User: What is the target?

Advisor: It is a dinitrogenase iron-molybdenum cofactor biosynthesis domain-containing protein from Syntrophomonadaceae, or possibly one domain of it.

User: Here is its sequence: MSKKIAVCSADSTPSSPVEGRFGRCKCFMLWDPETKQYEPLANTGPEAEHGAGTGAVQALIRNNVGMVISQRVGPKAYAALEVAGIKVFAGAGGKTVEEARQSYEAGELHELLTPNA

And my starting nanobody: QVQLQESGGGLVQPGGSLRLSCAASGFTISSHNMYWVRQAPEKGLEWVSTIMGREGNTYYKDSVKGRFTVSRDNAKNTLYLQMNSLKPEDAAQYYCAAGIRRGGGRELYRGQGTQVTVSS

Predicted structure:
């Protein structure tokens, strides 16, 4: 089963800008490579705590996500993603969700191997 | 042959303490981010603590901050988790884990785990 690609998004459409900070990601746009469709997943990590990252990561796990596209990921969020087996890719700043997904598939993004926020 | 072996789990009363150990072989723990994670029955795997590679910075899940301390002995290639003021919600199978570079990315390695039980 192919895992989904989650793009941190400022809004809930493929034309939305990428949200560059994982901790501020209000919506994940989930791309399913088998159906070739997006599904918005609201980031309901409702806590005032920043890095609602553990709650957000649990939601990504439940939705069979294998990687996340964002720009800045703090140490707590990065740890939660890594222990869940979810890779992080960056380099899509200034792009829409669709453009970021296309850039990922074209091999134009780079994997974050350490937190960078 | 990356191997991680956890030990030190057991049964404690609420408020008690345990010290978990994780003996690592096949890689140098001071060169990699090391994690403690846990899994309670019917729940997913949950991140608990990180100690960063060479710099040694530590991070904790909010609910354990101030009660748990991650540390390492680089000469023994061993990771530790000191758990104080244990609560029933801390009961879980505890695993140590390492993100290790393989090929073009990182792979997560995890041990068999050690059980922590807190009586209620």
């Amino acid at each position: 089963m192919s895992k989904k690609i989650a793009v941190c998004s400022a809004d809930s459409t493929p034309s939305s800008p990428v949200e560059g900070r994982f901790g501020r990601c209000k919506c994940f746009m989930l791309w399913d490579p088998e159906t070739k469709q997006y599904e918005p997943l609201a980031n309901t990590g409702p806590e005032a705590e920043h890095g609602a990252g553990t709650g957000a990561v649990q939601a990504l796990i439940r939705n069979n996500v294998g990687m996340v596209i964002s720009q800045r990921v703090g140490p707590k969020a990065y740890a939660a993603l890594e222990v869940a087996g979810i890779k992080v890719f960056a380099g899509a700043g200034g792009k829409t969700v669709e453009e970021a997904r296309q850039s990922y598939e074209a091999g134009e993004l780079h994997e974050l191997l350490t937190p960078n926020a | 042959q990356v191997q991680l072996q956890e030990s030190g789990g057991g049964l404690v009363q609420p408020g008690g303490s345990l010290r978990l150990s994780c003996a690592a072989s096949g890689f140098t723990i001071s060169s990699h981010n090391m994690y403690w994670v846990r899994q309670a029955p019917e729940k997913g795997l949950e991140w608990v603590s990180t100690i960063m590679g060479r710099e040694g910075n530590t991070y904790y899940k909010d609910s354990v901050k101030g009660r748990f301390t991650v540390s390492r002995d680089n000469a023994k290639n061993t990771l530790y988790l000191q758990m104080n003021s244990l609560k029933p919600e801390d009961a879980a199978q505890y695993y140590c884990a390492a993100g290790i570079r393989r090929g073009g990315g990182r792979e997560l390695y995890r041990g068999q785990g050690t059980q922590v039980t807190v009586s209620s």

Where do they meet?

Advisor: Mainly along the target helix bearing Pro75, Lys76, Ala79, Glu82 and Val83, and a loop bearing Leu113 and Pro115. Numbering is sequential along each chain, without an antibody scheme. All structures and binding changes here are predictions, not measurements.

User: My CDR1 Tyr35 rests against target Ala79, Glu82 and Val83 and hydrogen-bonds to Glu82; my CDR3 Gly105 grazes target Lys87. Would ordering lysine in place of both give me a better binder?

Advisor: No, a far worse predicted binder, with no reliable pose. Losing the tyrosine's contacts may be responsible, but the replacements cannot be separated.

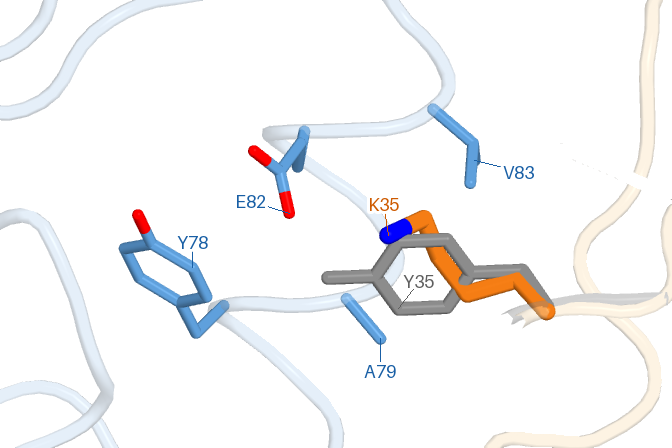
Lysine (orange) in place of Tyr35 (gray), overlaid on the earlier pose, with target Tyr78, Ala79, Glu82 and Val83 (blue). In every panel, a dashed line is a polar contact in that particular model; the text follows the consensus of the predictions, so the two can differ.

User: Would arginine in place of both Tyr35 and Gly105 be a gain or a loss?

Advisor: A large predicted loss, again without a dependable pose. Positive charge near target Glu82 is apparently not enough.

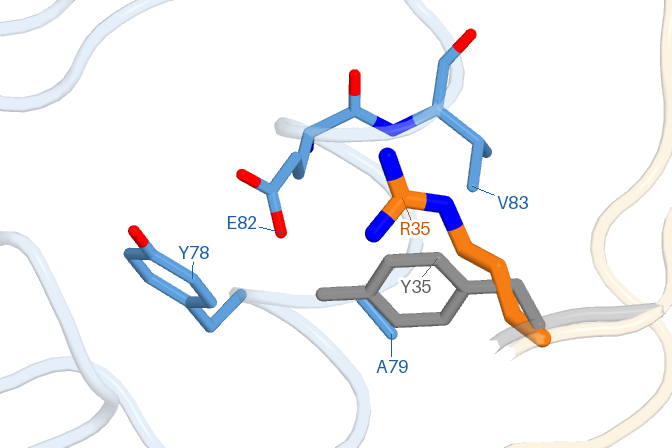
Arginine in place of Tyr35, overlaid on the earlier pose, with target Tyr78, Ala79, Glu82 and Val83.

User: My CDR3 Leu108 leans on target Val83. Is arginine in its place an upgrade?

Advisor: No, a steep predicted downgrade, leaving the placement uncertain. A charged group probably suits that hydrophobic contact poorly.

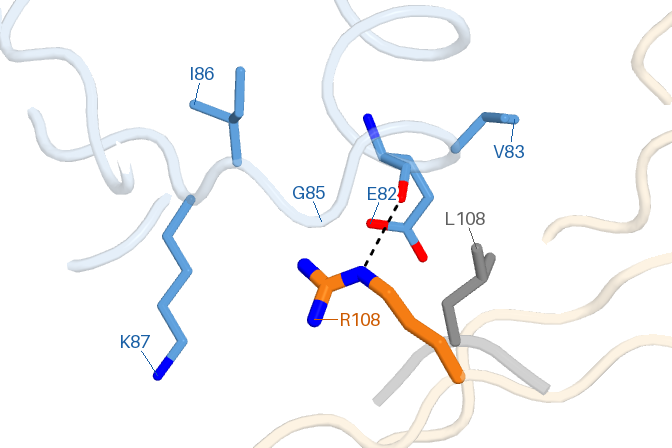
Arginine in place of Leu108, with target Glu82, Val83, Gly85, Ile86 and Lys87.

User: My CDR3 Gly99 just brushes target Glu82. True or false: leucine in its place would favor binding.

Advisor: False; it is expected to disfavor binding strongly. No convincing complex emerges, perhaps because leucine crowds the interface or restricts the loop's backbone.

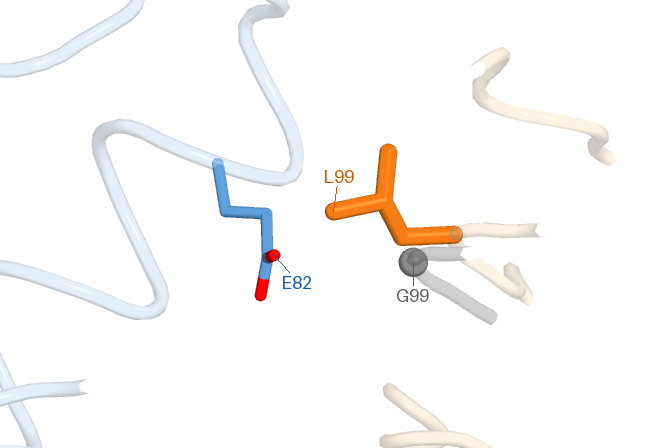
Leucine in place of Gly99, with target Glu82.

User: My CDR2 Met52 lies against target Pro115, and my CDR3 Arg101 skims target Leu113. Could asparagine in place of Met52, with methionine in place of Arg101, weaken the interaction?

Advisor: Unlikely; predicted binding stays similar, so neither is kept. Asn52 has no steady contact and Met101 still skims Leu113, while binder Trp47 and Tyr59 gain packing on target Thr54 and Lys76 respectively, possibly compensating.

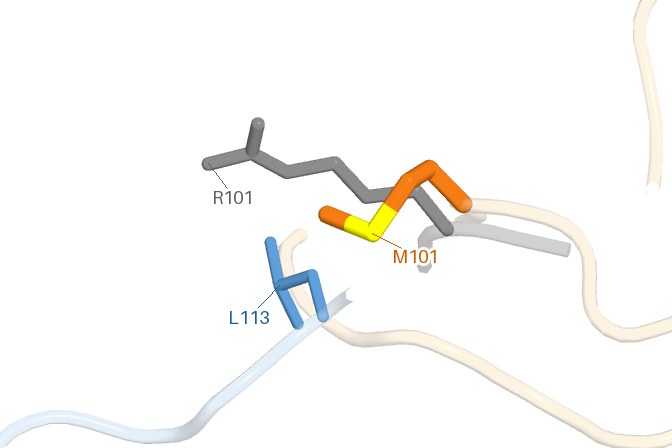
Methionine in place of Arg101, with target Leu113.

User: My CDR1 Asn33 scarcely reaches target Pro115. What is the expected outcome of arginine in its place?

Advisor: Probably improved binding, making this the best design so far. Arg33 forms a salt bridge with target Glu82, packs against Tyr78, and hydrogen-bonds to Thr114 and the Leu113 backbone. Its reach and charge likely outweigh binder Met52 losing target Pro115.

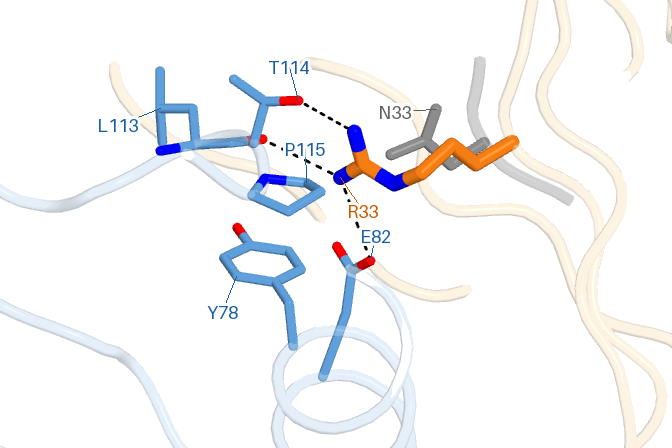
Arginine in place of Asn33, with target Tyr78, Glu82, Leu113, Thr114 and Pro115.

User: Keeping Arg33, would ordering aspartate in place of Tyr35 and tyrosine in place of Leu108, which both contact target Val83, give me a better binder?

Advisor: No, a much worse one is predicted, with no trustworthy pose. Aspartate may repel target Glu82, or the new tyrosine may be too bulky.

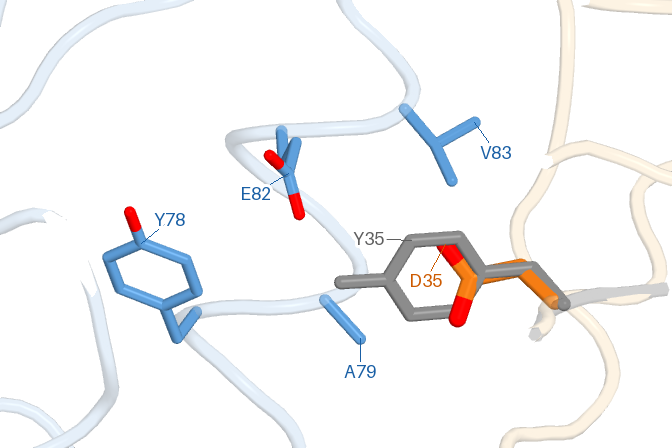
Aspartate in place of Tyr35, overlaid on the earlier pose, with target Tyr78, Ala79, Glu82 and Val83.

User: My CDR2 Thr50 grazes target Ala79, and my Gly105 now grazes target Leu113. Would alanine in place of Thr50 and serine in place of Gly105 be a gain or a loss?

Advisor: Neither, by prediction, so they are dropped. Both contacts remain marginal, which may explain the tolerance. Binder Met52 picks up target Pro75, while Arg33 loses its bond to target Thr114.

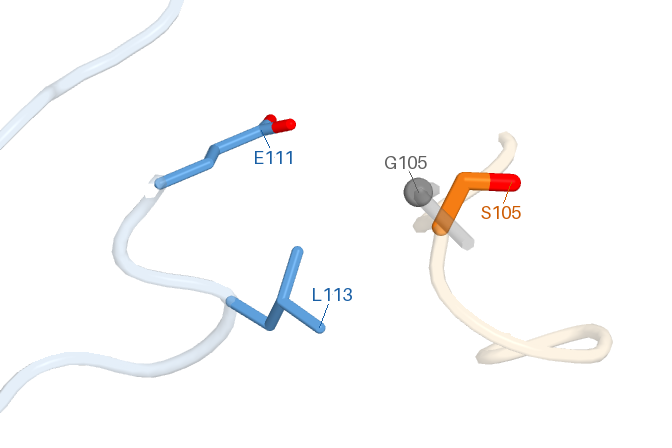
Serine in place of Gly105, with target Glu111 and Leu113.

User: In my CDR3, Gly104 brushes target Leu113, while Arg106 packs against it and forms a salt bridge with target Glu82. Is serine in place of Gly104, with asparagine in place of Arg106, an upgrade?

Advisor: Yes, a predicted upgrade, and both join the best design so far. Ser104 only skims target Glu111 and Leu113. Asn106 gives up the salt bridge but keeps the packing, hydrogen-bonds to target Tyr78 and the Leu113 backbone, and makes a backbone hydrogen bond with Lys87. That network plausibly helps, though neither replacement is tested alone.

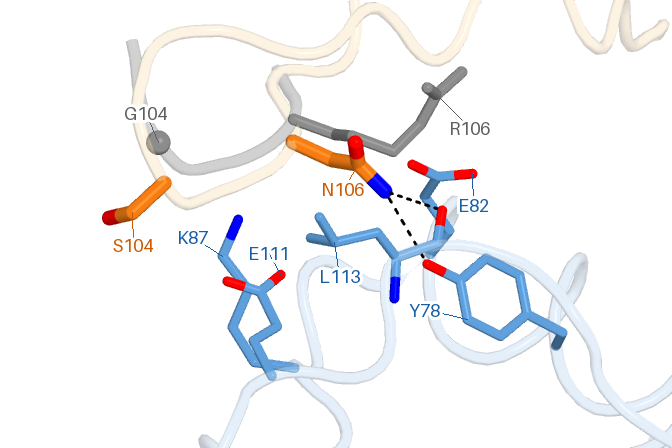
Asparagine in place of Arg106 and serine in place of Gly104, with target Tyr78, Glu82, Lys87, Glu111 and Leu113.

User: My Leu108 now rests on target Glu82. True or false: methionine in its place would favor binding.

Advisor: False; it is predicted to disfavor binding. Met108 touches target Glu82 and Val83, while binder Asn106 trades its bond with target Lys87 for one with Glu82. That shift, or methionine's flexibility, may be the cost.

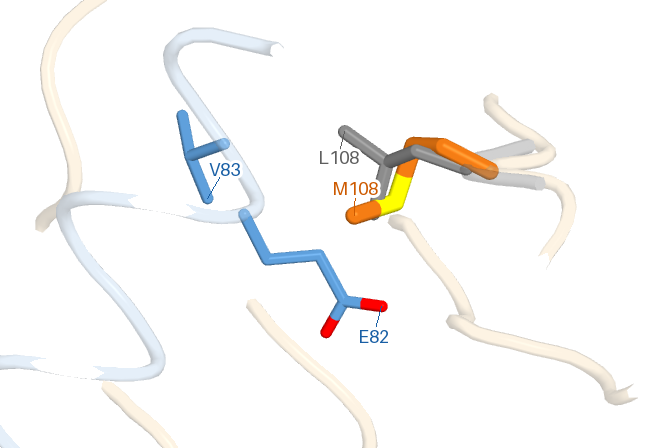
Methionine in place of Leu108, with target Glu82 and Val83.

User: My Arg33 holds target Glu82 and the Leu113 backbone. Could phenylalanine in its place weaken the interaction?

Advisor: Yes, severe weakening is predicted, with no settled pose. The ring can form neither the salt bridge nor the hydrogen bond, a likely reason.

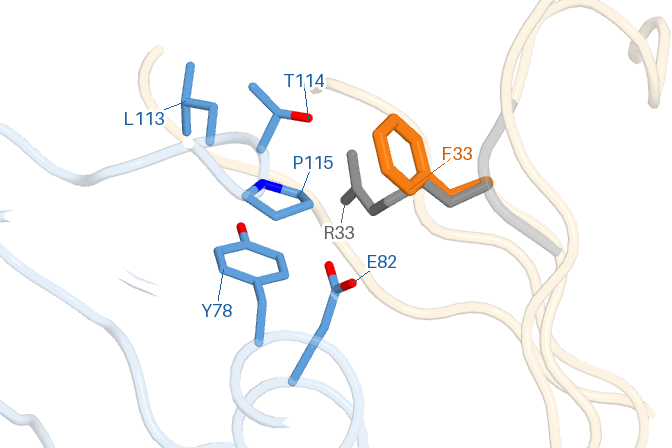
Phenylalanine in place of Arg33, overlaid on the earlier pose, with target Tyr78, Glu82, Leu113, Thr114 and Pro115.

User: My Thr50 and Gly99 lightly touch target Ala79 and Glu82 respectively. What is the expected outcome of isoleucine in place of Thr50 and tyrosine in place of Gly99?

Advisor: Probably greatly diminished binding, without a credible complex. Bulk at position 99 is again suspect, though isoleucine may contribute.

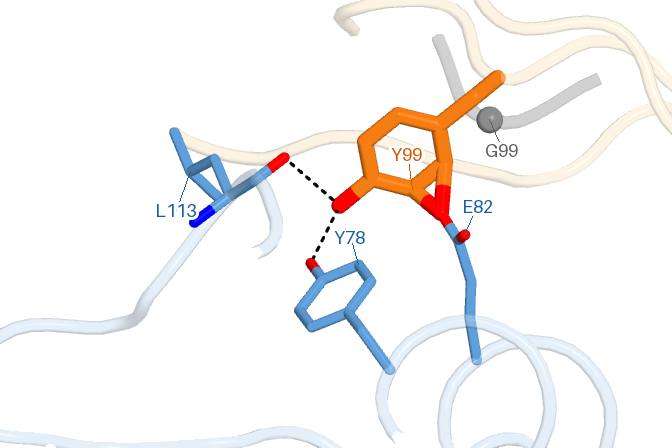
Tyrosine in place of Gly99, with target Tyr78, Glu82 and Leu113.

User: My CDR2 Tyr59 lies on target Pro75 and Lys76. Would ordering phenylalanine in its place, with leucine in place of Gly99, give me a better binder?

Advisor: No, a far worse predicted binder that cannot be placed reliably. Leu99 alone was already damaging, so this mutant says little about phenylalanine.

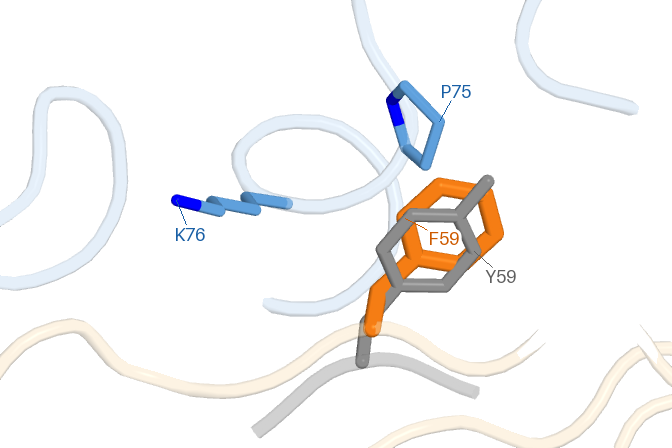
Phenylalanine in place of Tyr59, with target Pro75 and Lys76.

User: My Tyr35 bonds to target Glu82, and my Asn106 to target Tyr78, Lys87 and Leu113. Would lysine in place of both be a gain or a loss?

Advisor: A heavy predicted loss, with the pose unresolved. Two sets of contacts are probably disrupted at once.

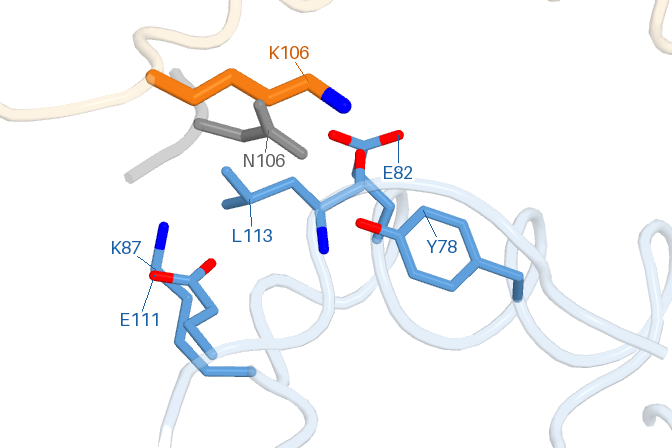
Lysine in place of Asn106, overlaid on the earlier pose, with target Tyr78, Glu82, Lys87, Glu111 and Leu113.

User: Is serine in place of Arg33, the partner of target Glu82 and Leu113, an upgrade?

Advisor: No, a predicted downgrade. Ser33 makes no lasting contact, presumably being too short. The loss is milder than with phenylalanine, suggesting that the ring also fits badly.

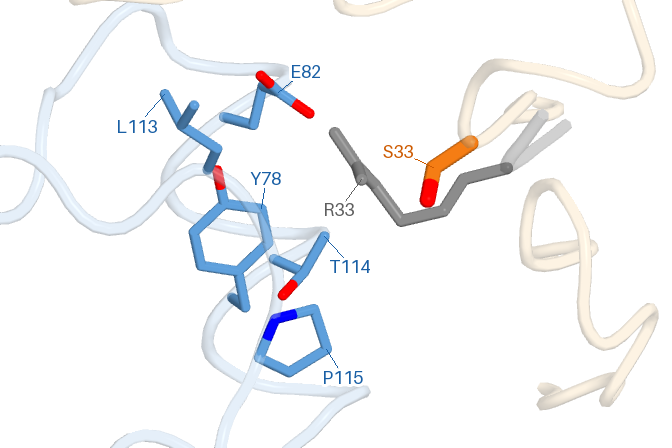
Serine in place of Arg33, with target Tyr78, Glu82, Leu113, Thr114 and Pro115.

User: True or false: tryptophan in place of Tyr59, which covers target Pro75 and Lys76, would favor binding.

Advisor: True, as modelled, and this becomes the best design so far. Trp59 touches the same pair, and binder Arg33 regains packing against target Tyr78. The larger ring may better cover the proline and the lysine's hydrocarbon stem.

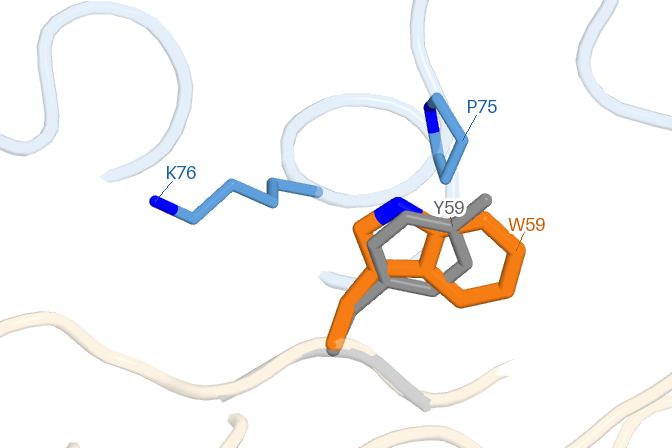
Tryptophan in place of Tyr59, with target Pro75 and Lys76.

User: My Tyr35 still packs on the target helix and bonds to its Glu82. Could phenylalanine in its place weaken the interaction?

Advisor: Yes, predicted binding falls sharply, and no firm pose remains. Only the hydroxyl is removed, so its hydrogen bond to Glu82 appears crucial.

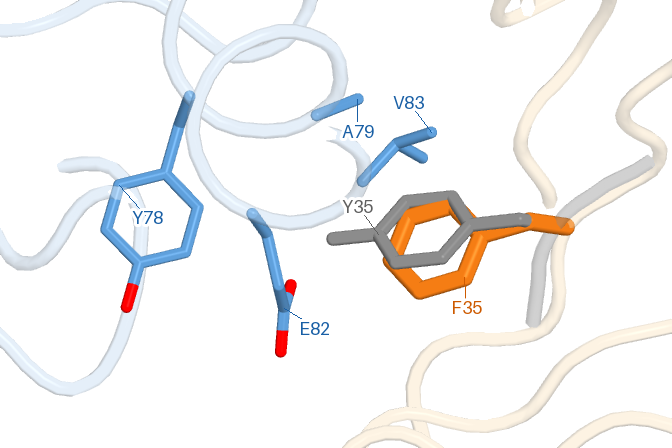
Phenylalanine in place of Tyr35, with target Tyr78, Ala79, Glu82 and Val83.

User: What is the expected outcome of lysine in place of Leu108, which sits against target Glu82?

Advisor: Probably much diminished binding, with no clear placement. Despite the nearby acid, this position seems to prefer leucine's branched, nonpolar shape.

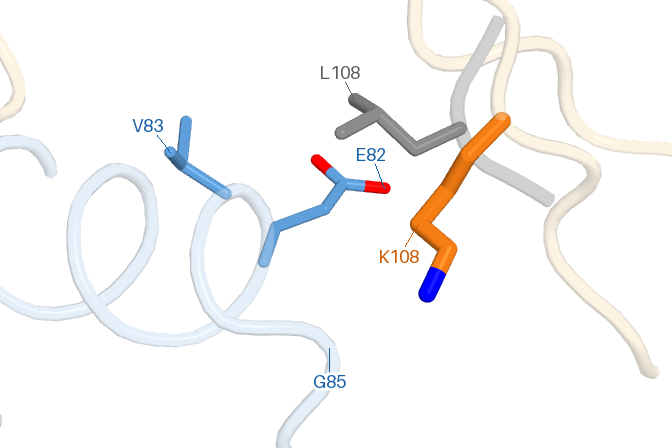
Lysine in place of Leu108, overlaid on the earlier pose, with target Glu82, Val83 and Gly85.

User: Which design is best overall?

Advisor: The mutant carrying Arg33, Trp59, Ser104 and Asn106, with a confidently modelled interface and far better predicted binding than the start: QVQLQESGGGLVQPGGSLRLSCAASGFTISSHRMYWVRQAPEKGLEWVSTIMGREGNTWYKDSVKGRFTVSRDNAKNTLYLQMNSLKPEDAAQYYCAAGIRRGSGNELYRGQGTQVTVSS

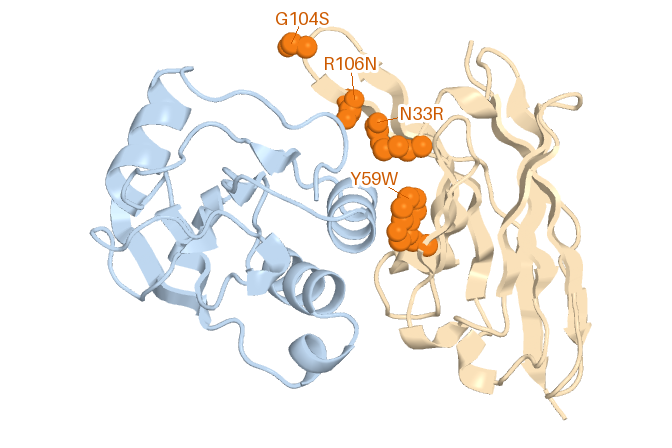
The final complex, with the target pale blue, the binder pale orange and changed side chains as orange spheres.

User: What does this target want from a binder?

Advisor: The predictions favor meeting target Glu82 with both the hydroxyl of binder Tyr35 and the long, positive side chain of Arg33. They favor a broad aromatic at binder position 59, over target Pro75 and Lys76, and the pairing of Ser104 with Asn106, whose hydrogen bonds reach target Tyr78, Lys87 and Leu113. Binder framework residues Val37 and Trp47 add packing, and Asp62 pairs with target Lys76, though none is varied.

They also favor keeping the binder's glycine at 99 and leucine at 108. Avoid bulk at 99, replacing Tyr35 or Arg33, and putting positive charge at 35 or 108 merely because an acid lies nearby.